Scientist: The target is the DipZ thioredoxin-like C-terminal domain-containing protein from Corynebacterium, and the binder is an 86-residue minibinder.

Target sequence: MQTTSGGHLDINVFAKWVQLVVSGEGEIEVEYPDGATKSFPVTDGTLDLAKGDTPTEGVLRIRPTAGVKLYSLTFG

Starting binder sequence: SLTYKASFPLGDDIRVTLTITFPDDGDGDDDELDLAPWALVIKPKNDGPPQIILFLAKDYNDAKRRVKKAGIDTTNGKLYKLKPLN

Co-folded model of the target and the binder:
């Protein structure tokens, strides 16, 4: 599945880790439930969007740049 | 823009709501207009990590075909069509 500039994926999570499988070229900006943002450079493979001893709870907003394809999410 | 949503349980205290928004500027490439977003949700029986696989498909039969073509084991999986928000 592919998104472009101006699109996004919102996911409501409660998990200690969240991984996203992506491909293409560009970046993904993630807005966390506390309002913080982080930008991830895209290479083919898996991005660790969240990981810690305390679960992340709330909505992650995932904004890929054009040319980035999102494939799957894995949770722990 | 087109916005789709699905909500489903993924584990004991884990509930997932997906919202996907596509950009407005689809240029009408014709053959892709019937596709909608689908999610294959896999919860392994042996407490392995749950997984959500996202893809586009025309309907349920097309979704099954695409999952099989990708070689994905669907033994503990369920297919969900994301519903459009009007």
């Amino acid at each position: 599945m592919q998104t472009t500039s101006g699109g996004h994926l919102d996911i409501n999570v409660f998990a200690k880790w969240v991984q996203l499988v992506v491909s293409g070229e560009g970046e993904i900006e993630v807005e966390y439930p506390d309002g913080a943002t982080k930008s991830f450079p895209v290479t083919d493979g898996t991005l660790d969007l969240a990981k810690g001893d305390t679960p992340t709870e709330g909505v992650l907003r995932i904004r890929p740049t054009a040319g980035v394809k999102l494939y799957s999410l894995t949770f722990g | 823009s087109l916005t789709y949503k699905a909500s489903f349980p993924l584990g004991d205290d884990i509930r997932v709501t997906l919202t996907i928004t596509f950009p407005d500027d689809g240029d009408g490439d014709d053959d892709e207009l019937d596709l909608a977003p689908w999610a294959l949700v896999i919860k392994p029986k042996n407490d392995g990590p749950p997984q959500i696989i996202l893809f586009l498909a025309k309907d349920y039969n097309d979704a099954k075909r695409r999952v099989k073509k990708a070689g994905i084991d669907t033994t503990n999986g369920k297919l969900y069509k994301l519903k459009p928000l009007n």

Colleague: Everything said here about structure and binding is a computed prediction; no assay stands behind any of it.

Scientist: The first variant carries two edits in the binder, Ile20Gln on strand 2 and Leu56Pro on strand 4. Does it lose affinity for the target?

Colleague: No, affinity is predicted to be preserved, so the starting design remains the incumbent. Ile20 rests against the target's Met1 and Leu9. Gln20 keeps Leu9, gives up Met1 and gains a hydrogen bond to the target's Gln2. Leu56 also covers Met1, while Pro56 makes only slight contact with Met1 and Gln2. The new hydrogen bond may offset the lost apolar contact, though the two edits can't be separated.

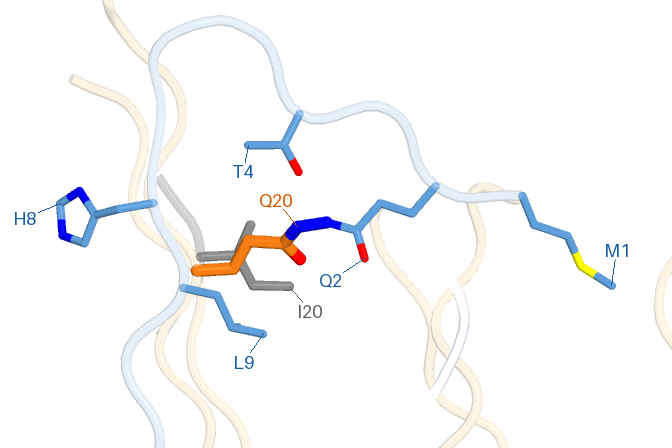
Close-up of Ile20Gln with target residues Met1, Gln2, Thr4, His8 and Leu9; the old side chain is gray, the new one orange and the target's residues blue. Each close-up shows one of several predicted models, with close polar atoms joined by dashes; the text counts only contacts that most of the models share.

Scientist: Next, Thr19Met on strand 2 with Pro50Tyr in the loop before strand 4. Would these edits make the binder better?

Colleague: Probably not; the variant is predicted to be worse, and the incumbent stays. The contacts don't show why. Residue 19 pairs with the target's Asp10 through a backbone-to-backbone hydrogen bond, and Met19 keeps it. Residue 50 does the same with Phe75, and Tyr50 even adds side-chain contact with that ring. So an extra aromatic contact isn't enough to rescue this pair, and neither edit can be blamed alone.

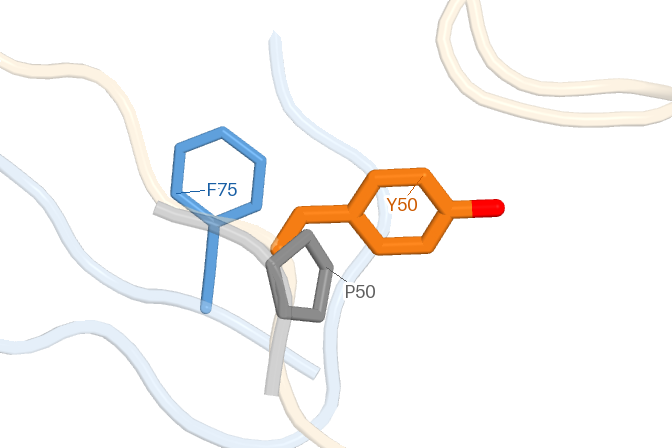
Close-up of Pro50Tyr with target residue Phe75.

Scientist: Then Thr19Ile, again on strand 2, with Leu54Ile in the middle of strand 4. What is the expected binding outcome relative to the incumbent?

Colleague: Likely comparable, by prediction, so nothing is carried forward. Ile19 keeps the backbone hydrogen bond to Asp10. Leu54 touches the target's Met1 and Leu9 and has a backbone pairing with Tyr71. Ile54 keeps Tyr71 and Met1, adds a backbone hydrogen bond to Met1, and loses Leu9. Nearby, the binder's Val16 shifts from the target's Ile11 to Phe75. Leucine and isoleucine are similar in size and equally apolar, which probably explains the small effect at 54.

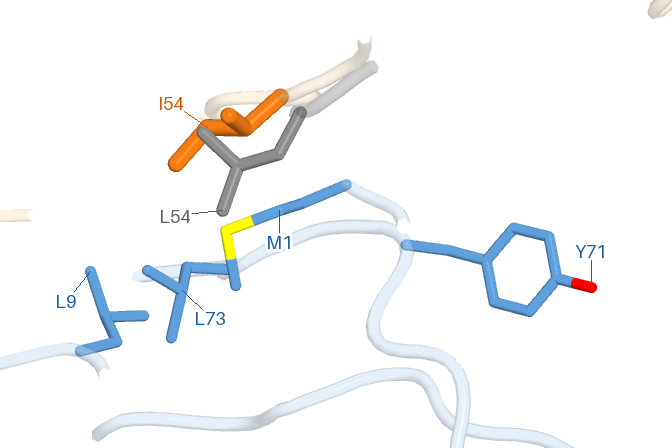
Close-up of Leu54Ile with target residues Met1, Leu9, Tyr71 and Leu73.

Scientist: Now Phe22Ile, near the end of strand 2, together with Pro50Met. Does the variant retain, exceed or fall short of the incumbent's binding?

Colleague: It falls well short in the predictions, and the incumbent stands. Before the edits, Phe22 only grazes the target's Met1, and Pro50 holds its backbone hydrogen bond to Phe75. Afterward, the model doesn't place either residue reliably, so it can't say what Ile22 or Met50 would touch. The loss is large, but its cause stays open, as does the share each edit has in it.

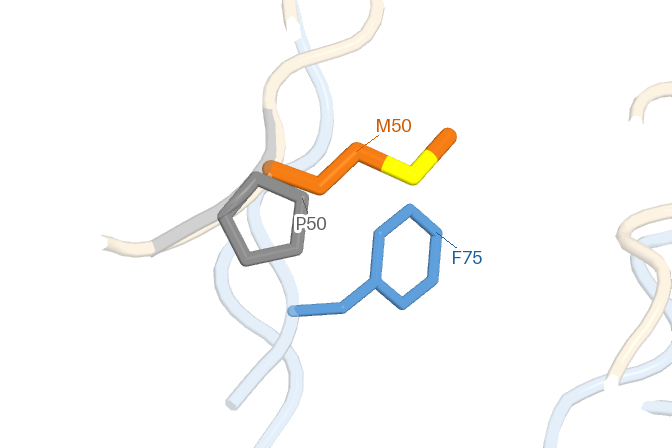
Close-up of Pro50Met with target residue Phe75.

Scientist: What about Ile20Val on strand 2 with Pro49Thr in the loop? Does this variant lose affinity for the target?

Colleague: Yes, some affinity is predicted to be lost, and the incumbent is unchanged. Val20 still reaches the target's Met1 but no longer Leu9. Thr49 keeps both of Pro49's partners, Trp17 and Thr74, and the binder's Gln51 picks up Ser72. Valine is smaller than isoleucine, so thinner apolar cover at Leu9 is a plausible reason. It also fits Gln20, which keeps Leu9 in a variant that holds level. Still, Pro49Thr could contribute.

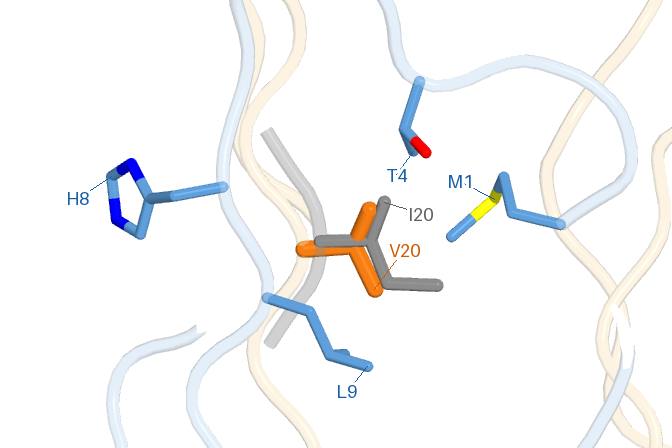
Close-up of Ile20Val with target residues Met1, Thr4, His8 and Leu9.

Scientist: Two edits on strand 2 now, Thr17Ser and Thr19Asn. Would they make the binder better?

Colleague: Probably not; binding is predicted to be about unchanged, so neither is adopted. Ser17 keeps the backbone pairing with the target's Asn12, and Asn19 keeps the one with Asp10. Val16 again moves from Ile11 to Phe75. Those hydrogen bonds run through the backbone, and the new side chains are uncharged and polar like the old, so a small effect is reasonable.

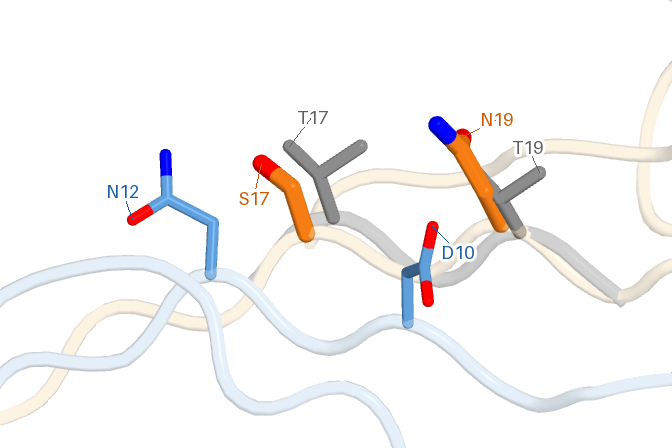
Close-up of Thr17Ser and Thr19Asn with target residues Asp10 and Asn12.

Scientist: Val16Leu on strand 2 comes with Pro49Ala in the loop. What outcome is expected relative to the incumbent?

Colleague: Likely impaired, the predictions say, and the incumbent stays. Val16 sits on the target's Ile11; the longer Leu16 reaches Val13 and Phe75 instead. The binder's Leu10, on strand 1, loses its own contact with Phe75. In the loop, Ala49 keeps Trp17 but drops Thr74. Alanine is smaller than proline and offers less surface, which may be part of the cost, but the rearrangement around residue 16 could matter as much.

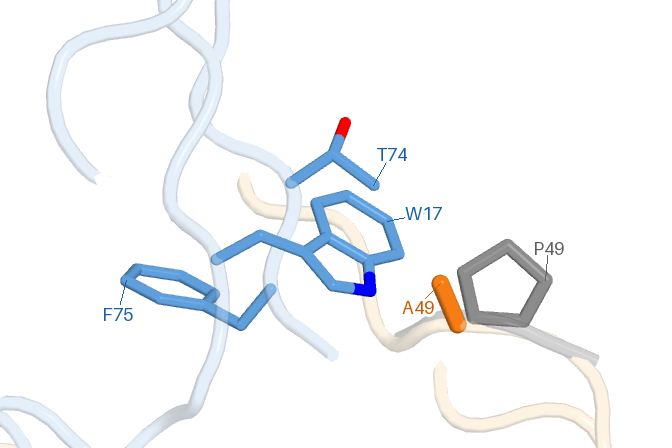
Close-up of Pro49Ala with target residues Trp17, Thr74 and Phe75.

Scientist: Position 16 again, as Val16Ala, now with Leu54Phe on strand 4. Does the variant retain, exceed or fall short of the incumbent's binding?

Colleague: It exceeds it by a wide margin in the predictions, so both edits are carried forward and this is the new incumbent. Leu54 touches Met1 and Leu9. Phe54 covers Leu9, Leu70, Tyr71, Ser72 and Leu73, and keeps the backbone pairing with Tyr71. Ala16 now makes only slight contact with Ile11 and Asn12, while the backbones of Arg15 and Thr17 gain hydrogen bonds to Asn12. The large, apolar ring of Phe54 is the likeliest source of the gain, but Val16Ala comes with it and isn't tested apart.

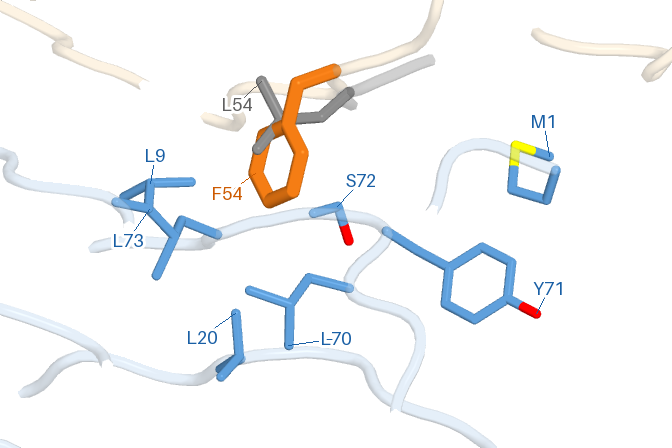
Close-up of Leu54Phe with target residues Met1, Leu9, Leu20, Leu70, Tyr71, Ser72 and Leu73.

Scientist: Against that incumbent, take Thr17Asp on strand 2 with Phe54Leu, which restores the original residue at 54. Does this variant lose affinity for the target?

Colleague: Yes, affinity is predicted to drop, and the incumbent keeps Thr17 and Phe54. Leu54 retains the Tyr71 backbone pairing but otherwise touches only Met1, so the broad contact made by Phe54 is gone. Asp17 keeps its backbone pairing with Asn12 but loses the additional backbone hydrogen bond there. Nearby, Ile14 gains Phe75 and Gly76, and Arg15 trades Asn12 for a backbone pairing with Phe14. The smaller, non-aromatic side chain at 54 is a likely reason, with Asp17 a possible second.

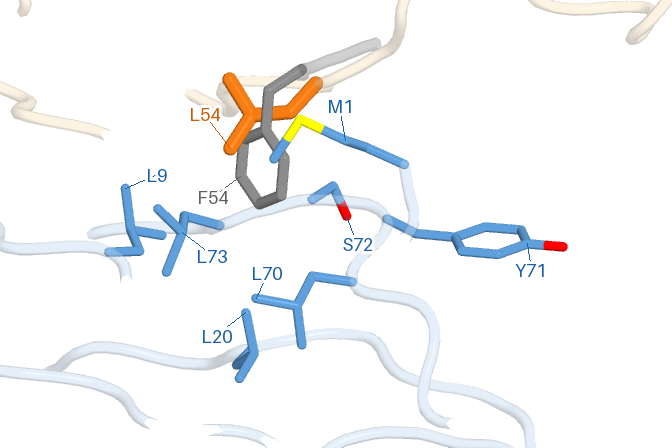
Close-up of Phe54Leu with target residues Met1, Leu9, Leu20, Leu70, Tyr71, Ser72 and Leu73.

Scientist: Keep Phe54, then, and pair Thr17Asp with Leu18Ile, its neighbor on strand 2. Would these edits make the binder better?

Colleague: Probably not; the variant looks far worse in the predictions, and the incumbent holds. Leu18 contacts the target's Leu9 and Ile11, whereas Ile18 keeps only Ile11. Asp17 now has side-chain contact with Asn12 as well as the backbone pairing, but loses the additional backbone hydrogen bond. One possible reason is charge: the target strand facing this stretch carries Asp10, so another negative group may be unwelcome. The lost Leu9 contact is an equally good suspect.

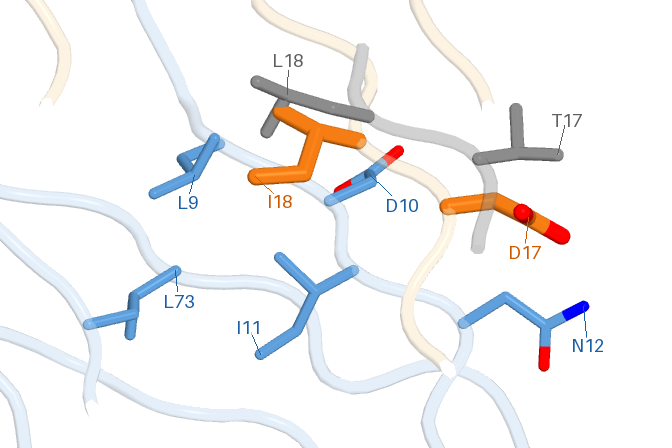
Close-up of Leu18Ile and Thr17Asp with target residues Leu9, Asp10, Ile11, Asn12 and Leu73.

Scientist: Leu18Ile returns, this time with Lys5Ser on strand 1. What is the expected outcome relative to the incumbent?

Colleague: Likely much impaired, according to the predictions; the incumbent stays. Residue 5 has no steady contact with the target as either lysine or serine. Ile18 again keeps Ile11 and loses Leu9, and the extra backbone hydrogen bonds from Arg15 and Thr17 to Asn12 disappear. That points toward Leu18Ile, since the apolar contact with Leu9 is lost here without Asp17 present. Lys5Ser can't be fully cleared, though.

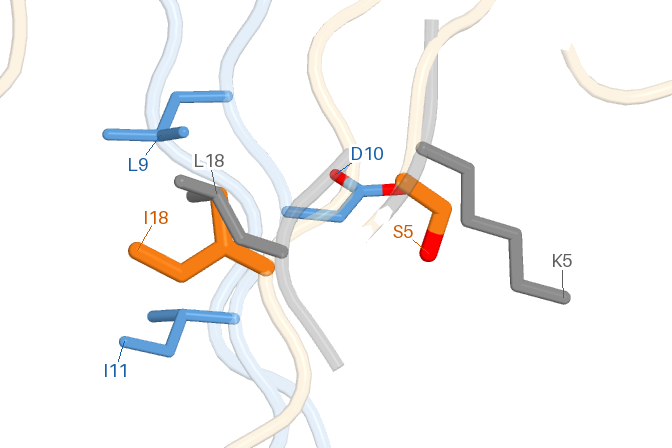
Close-up of Leu18Ile and Lys5Ser with target residues Leu9, Asp10 and Ile11.

Scientist: Thr17Asp once more, with Leu56Met on strand 4. Does the variant retain, exceed or fall short of the incumbent's binding?

Colleague: It falls far short by prediction, so neither edit is kept. In the incumbent, residue 56 has no steady target contact, and Met56 makes none either. Asp17 keeps its backbone pairing with Asn12 and touches its side chain. Around it, Leu18 loses Ile11, Ala16 gains Ile11 and Phe75, and Arg15 switches from Asn12 to Phe14. The added negative charge at 17 remains a reasonable suspect, with Leu56Met's share unknown.

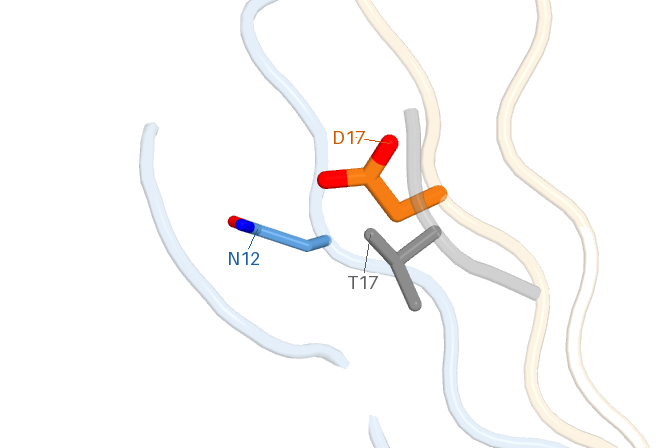
Close-up of Thr17Asp with target residue Asn12.

Scientist: Now Leu18Ile and Phe54Leu together, on strands 2 and 4. Does this variant lose affinity for the target?

Colleague: Yes, a large loss is predicted, and the incumbent is unchanged. Ile18 gives up Leu9. Leu54 touches Met1 and Leu9 and keeps the Tyr71 backbone pairing, but loses its side-chain contact with Leu70, Tyr71, Ser72 and Leu73. Pro50 gains Phe75 and Gln51 gains a hydrogen bond to Ser72, while Arg15 and Thr17 lose their extra hydrogen bonds to Asn12. The likely reason is reduced apolar contact from both strands, and the new loop contacts don't make up for it.

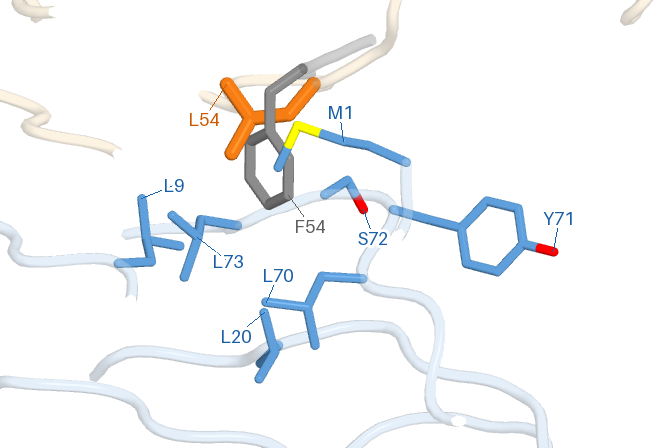
Close-up of Phe54Leu with target residues Met1, Leu9, Leu20, Leu70, Tyr71, Ser72 and Leu73.

Scientist: What if the ring at 54 stays but becomes Phe54Tyr, alongside Pro23Glu in the loop after strand 2? Would that make the binder better?

Colleague: Probably not; it is predicted to be far worse, and the incumbent remains. Tyr54 still covers Leu9, Leu70 and Leu73, but loses Tyr71, including the backbone pairing, and Ser72. Glu23 stays against Gly6 and Gly7, as Pro23 does. Leu18 also loses Ile11. Tyrosine adds a polar hydroxyl to the ring, which may suit this largely apolar patch poorly, though the new charge at 23 could also play a part.

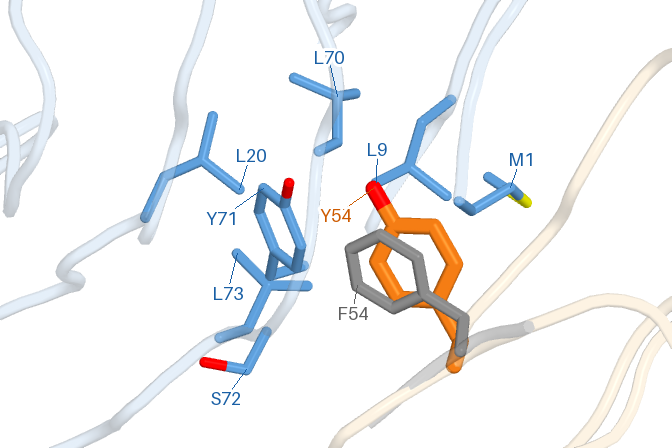
Close-up of Phe54Tyr with target residues Met1, Leu9, Leu20, Leu70, Tyr71, Ser72 and Leu73.

Scientist: Thr17Asp is also paired with Lys43Ile, in a loop. What outcome is expected relative to the incumbent?

Colleague: Likely impaired in the predictions, so the incumbent stays. Residue 43 has no steady contact with the target before or after. Asp17 touches Asn12 and keeps the backbone pairing, but the additional backbone hydrogen bond is gone, Leu18 loses Ile11 and Pro23 loses Gly7. Ile14 gains Phe75 and Gly76. Charge at 17 is again the simplest inference, though this pair alone doesn't prove it.

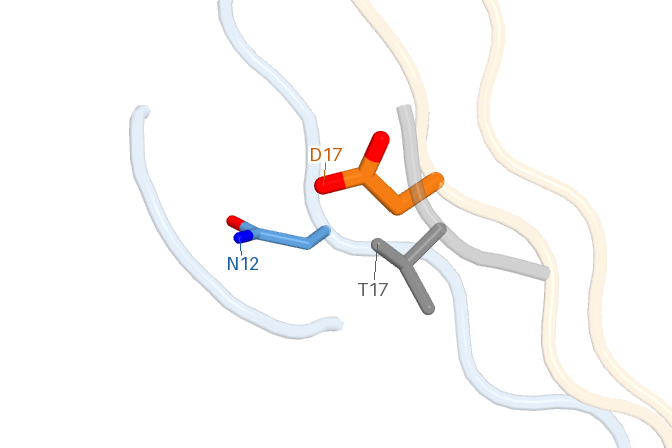
Close-up of Thr17Asp with target residue Asn12.

Scientist: Another ring at 54: Phe54His, with Pro23Tyr in the loop. Does the variant retain, exceed or fall short of the incumbent's binding?

Colleague: It falls far short, as predicted, and Phe54 and Pro23 stay. His54 keeps Leu70 and Tyr71, with the backbone pairing, but loses Leu9, Ser72 and Leu73. Tyr23 actually gains contact, adding His8 and a hydrogen bond to it while keeping Gly6 and Gly7. Histidine is smaller and more polar than phenylalanine, a plausible reason for the weaker fit to the apolar residues. The gains at 23 don't compensate.

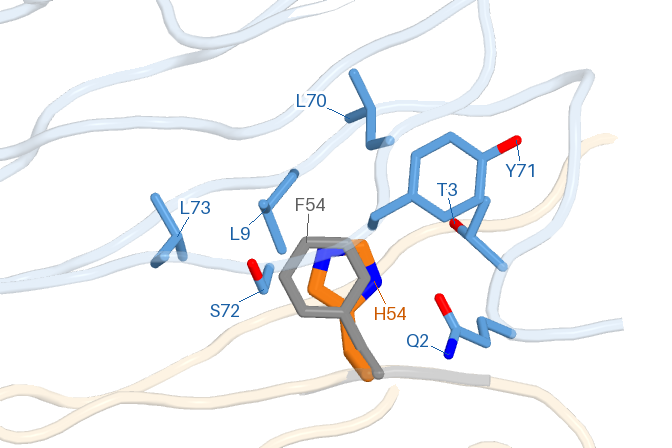
Close-up of Phe54His with target residues Gln2, Thr3, Leu9, Leu70, Tyr71, Ser72 and Leu73.

Scientist: Lys43Ile comes back, now with Pro84Gln near the binder's C-terminal end. Does this variant lose affinity for the target?

Colleague: No, it is predicted to gain affinity, so both edits are carried forward and the incumbent changes. Neither residue has steady target contact, before or after, so the contacts don't explain the gain. Nor can it be divided between the two edits.

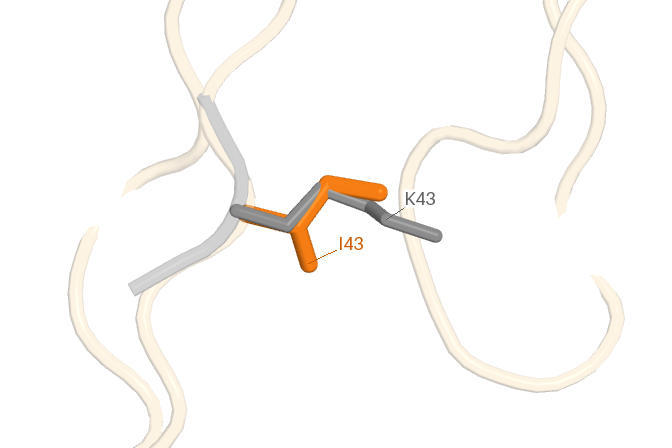
Close-up of Lys43Ile, with no target residue close enough to be drawn.

Scientist: On that incumbent, Thr17Asp is tried with Asp30Glu, in a loop. Would these edits make the binder better?

Colleague: Probably not; the prediction is worse, and the incumbent stays. Asp30 and Glu30 carry the same charge and neither steadily touches the target. Asp17 keeps the Asn12 backbone pairing and adds side-chain contact, yet Leu18 loses Ile11. Ile14 gains Phe75 and Gly76. With so mild a partner edit, the extra negative charge at 17 is the likelier reason.

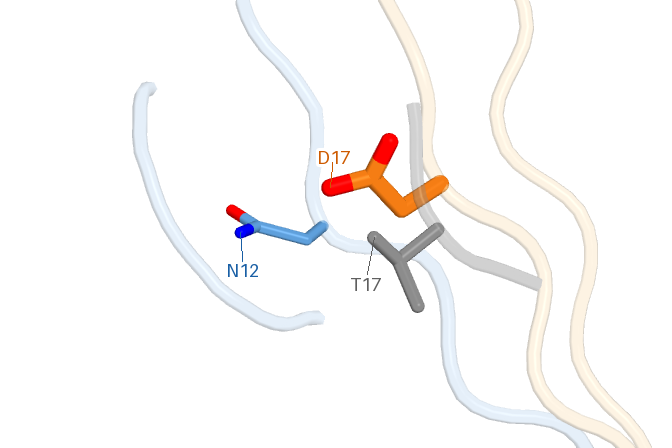
Close-up of Thr17Asp with target residue Asn12.

Scientist: Which design ends up best?

Colleague: The one carrying Val16Ala, Leu54Phe, Lys43Ile and Pro84Gln, predicted to bind far better than the start.

Final binder sequence: SLTYKASFPLGDDIRATLTITFPDDGDGDDDELDLAPWALVIIPKNDGPPQIIFFLAKDYNDAKRRVKKAGIDTTNGKLYKLKQLN

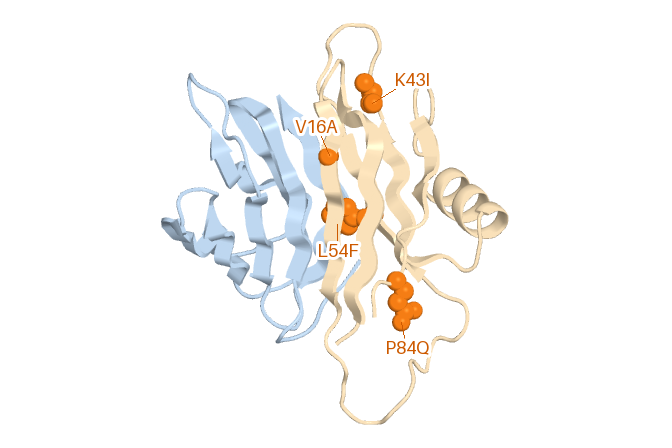
The whole final complex, with the target pale blue, the binder pale orange, and the side chains that differ from the start as orange spheres.

Scientist: What does this target want from a binder?

Colleague: The predictions favor two binder strands against the target's edge residues, with apolar side chains between them. Position 54 wants phenylalanine, which spans Met1, Leu9 and Leu70 through Leu73. Leucine, tyrosine and histidine there all appear in losing variants, always with a second edit. Position 18 wants leucine, touching Leu9 and Ile11; isoleucine loses Leu9 and fares far worse in all three pairings.

Scientist: And the rest of strand 2?

Colleague: Positions 17, 19 and 21 pair through the backbone with Asn12, Asp10 and His8. At 17, keep a small, uncharged residue: serine holds level, while aspartate is in a losing variant every time. Position 19 looks tolerant, since isoleucine and asparagine both sit in variants that hold level. At 20, keep contact with Leu9. At 16, alanine is part of the big gain and leucine part of a loss, so small looks safer.

Scientist: What about the loops?

Colleague: Keep Pro49 against Trp17 and Thr74, and Pro50 paired with Phe75; replacements at either appear only in losing variants, though never alone. Pro23 deserves the same caution. Above all, avoid adding charge at 17 or polarity at 54, and don't count contacts as proof: some losing variants gain them, and Lys43Ile with Pro84Gln improves the prediction without any.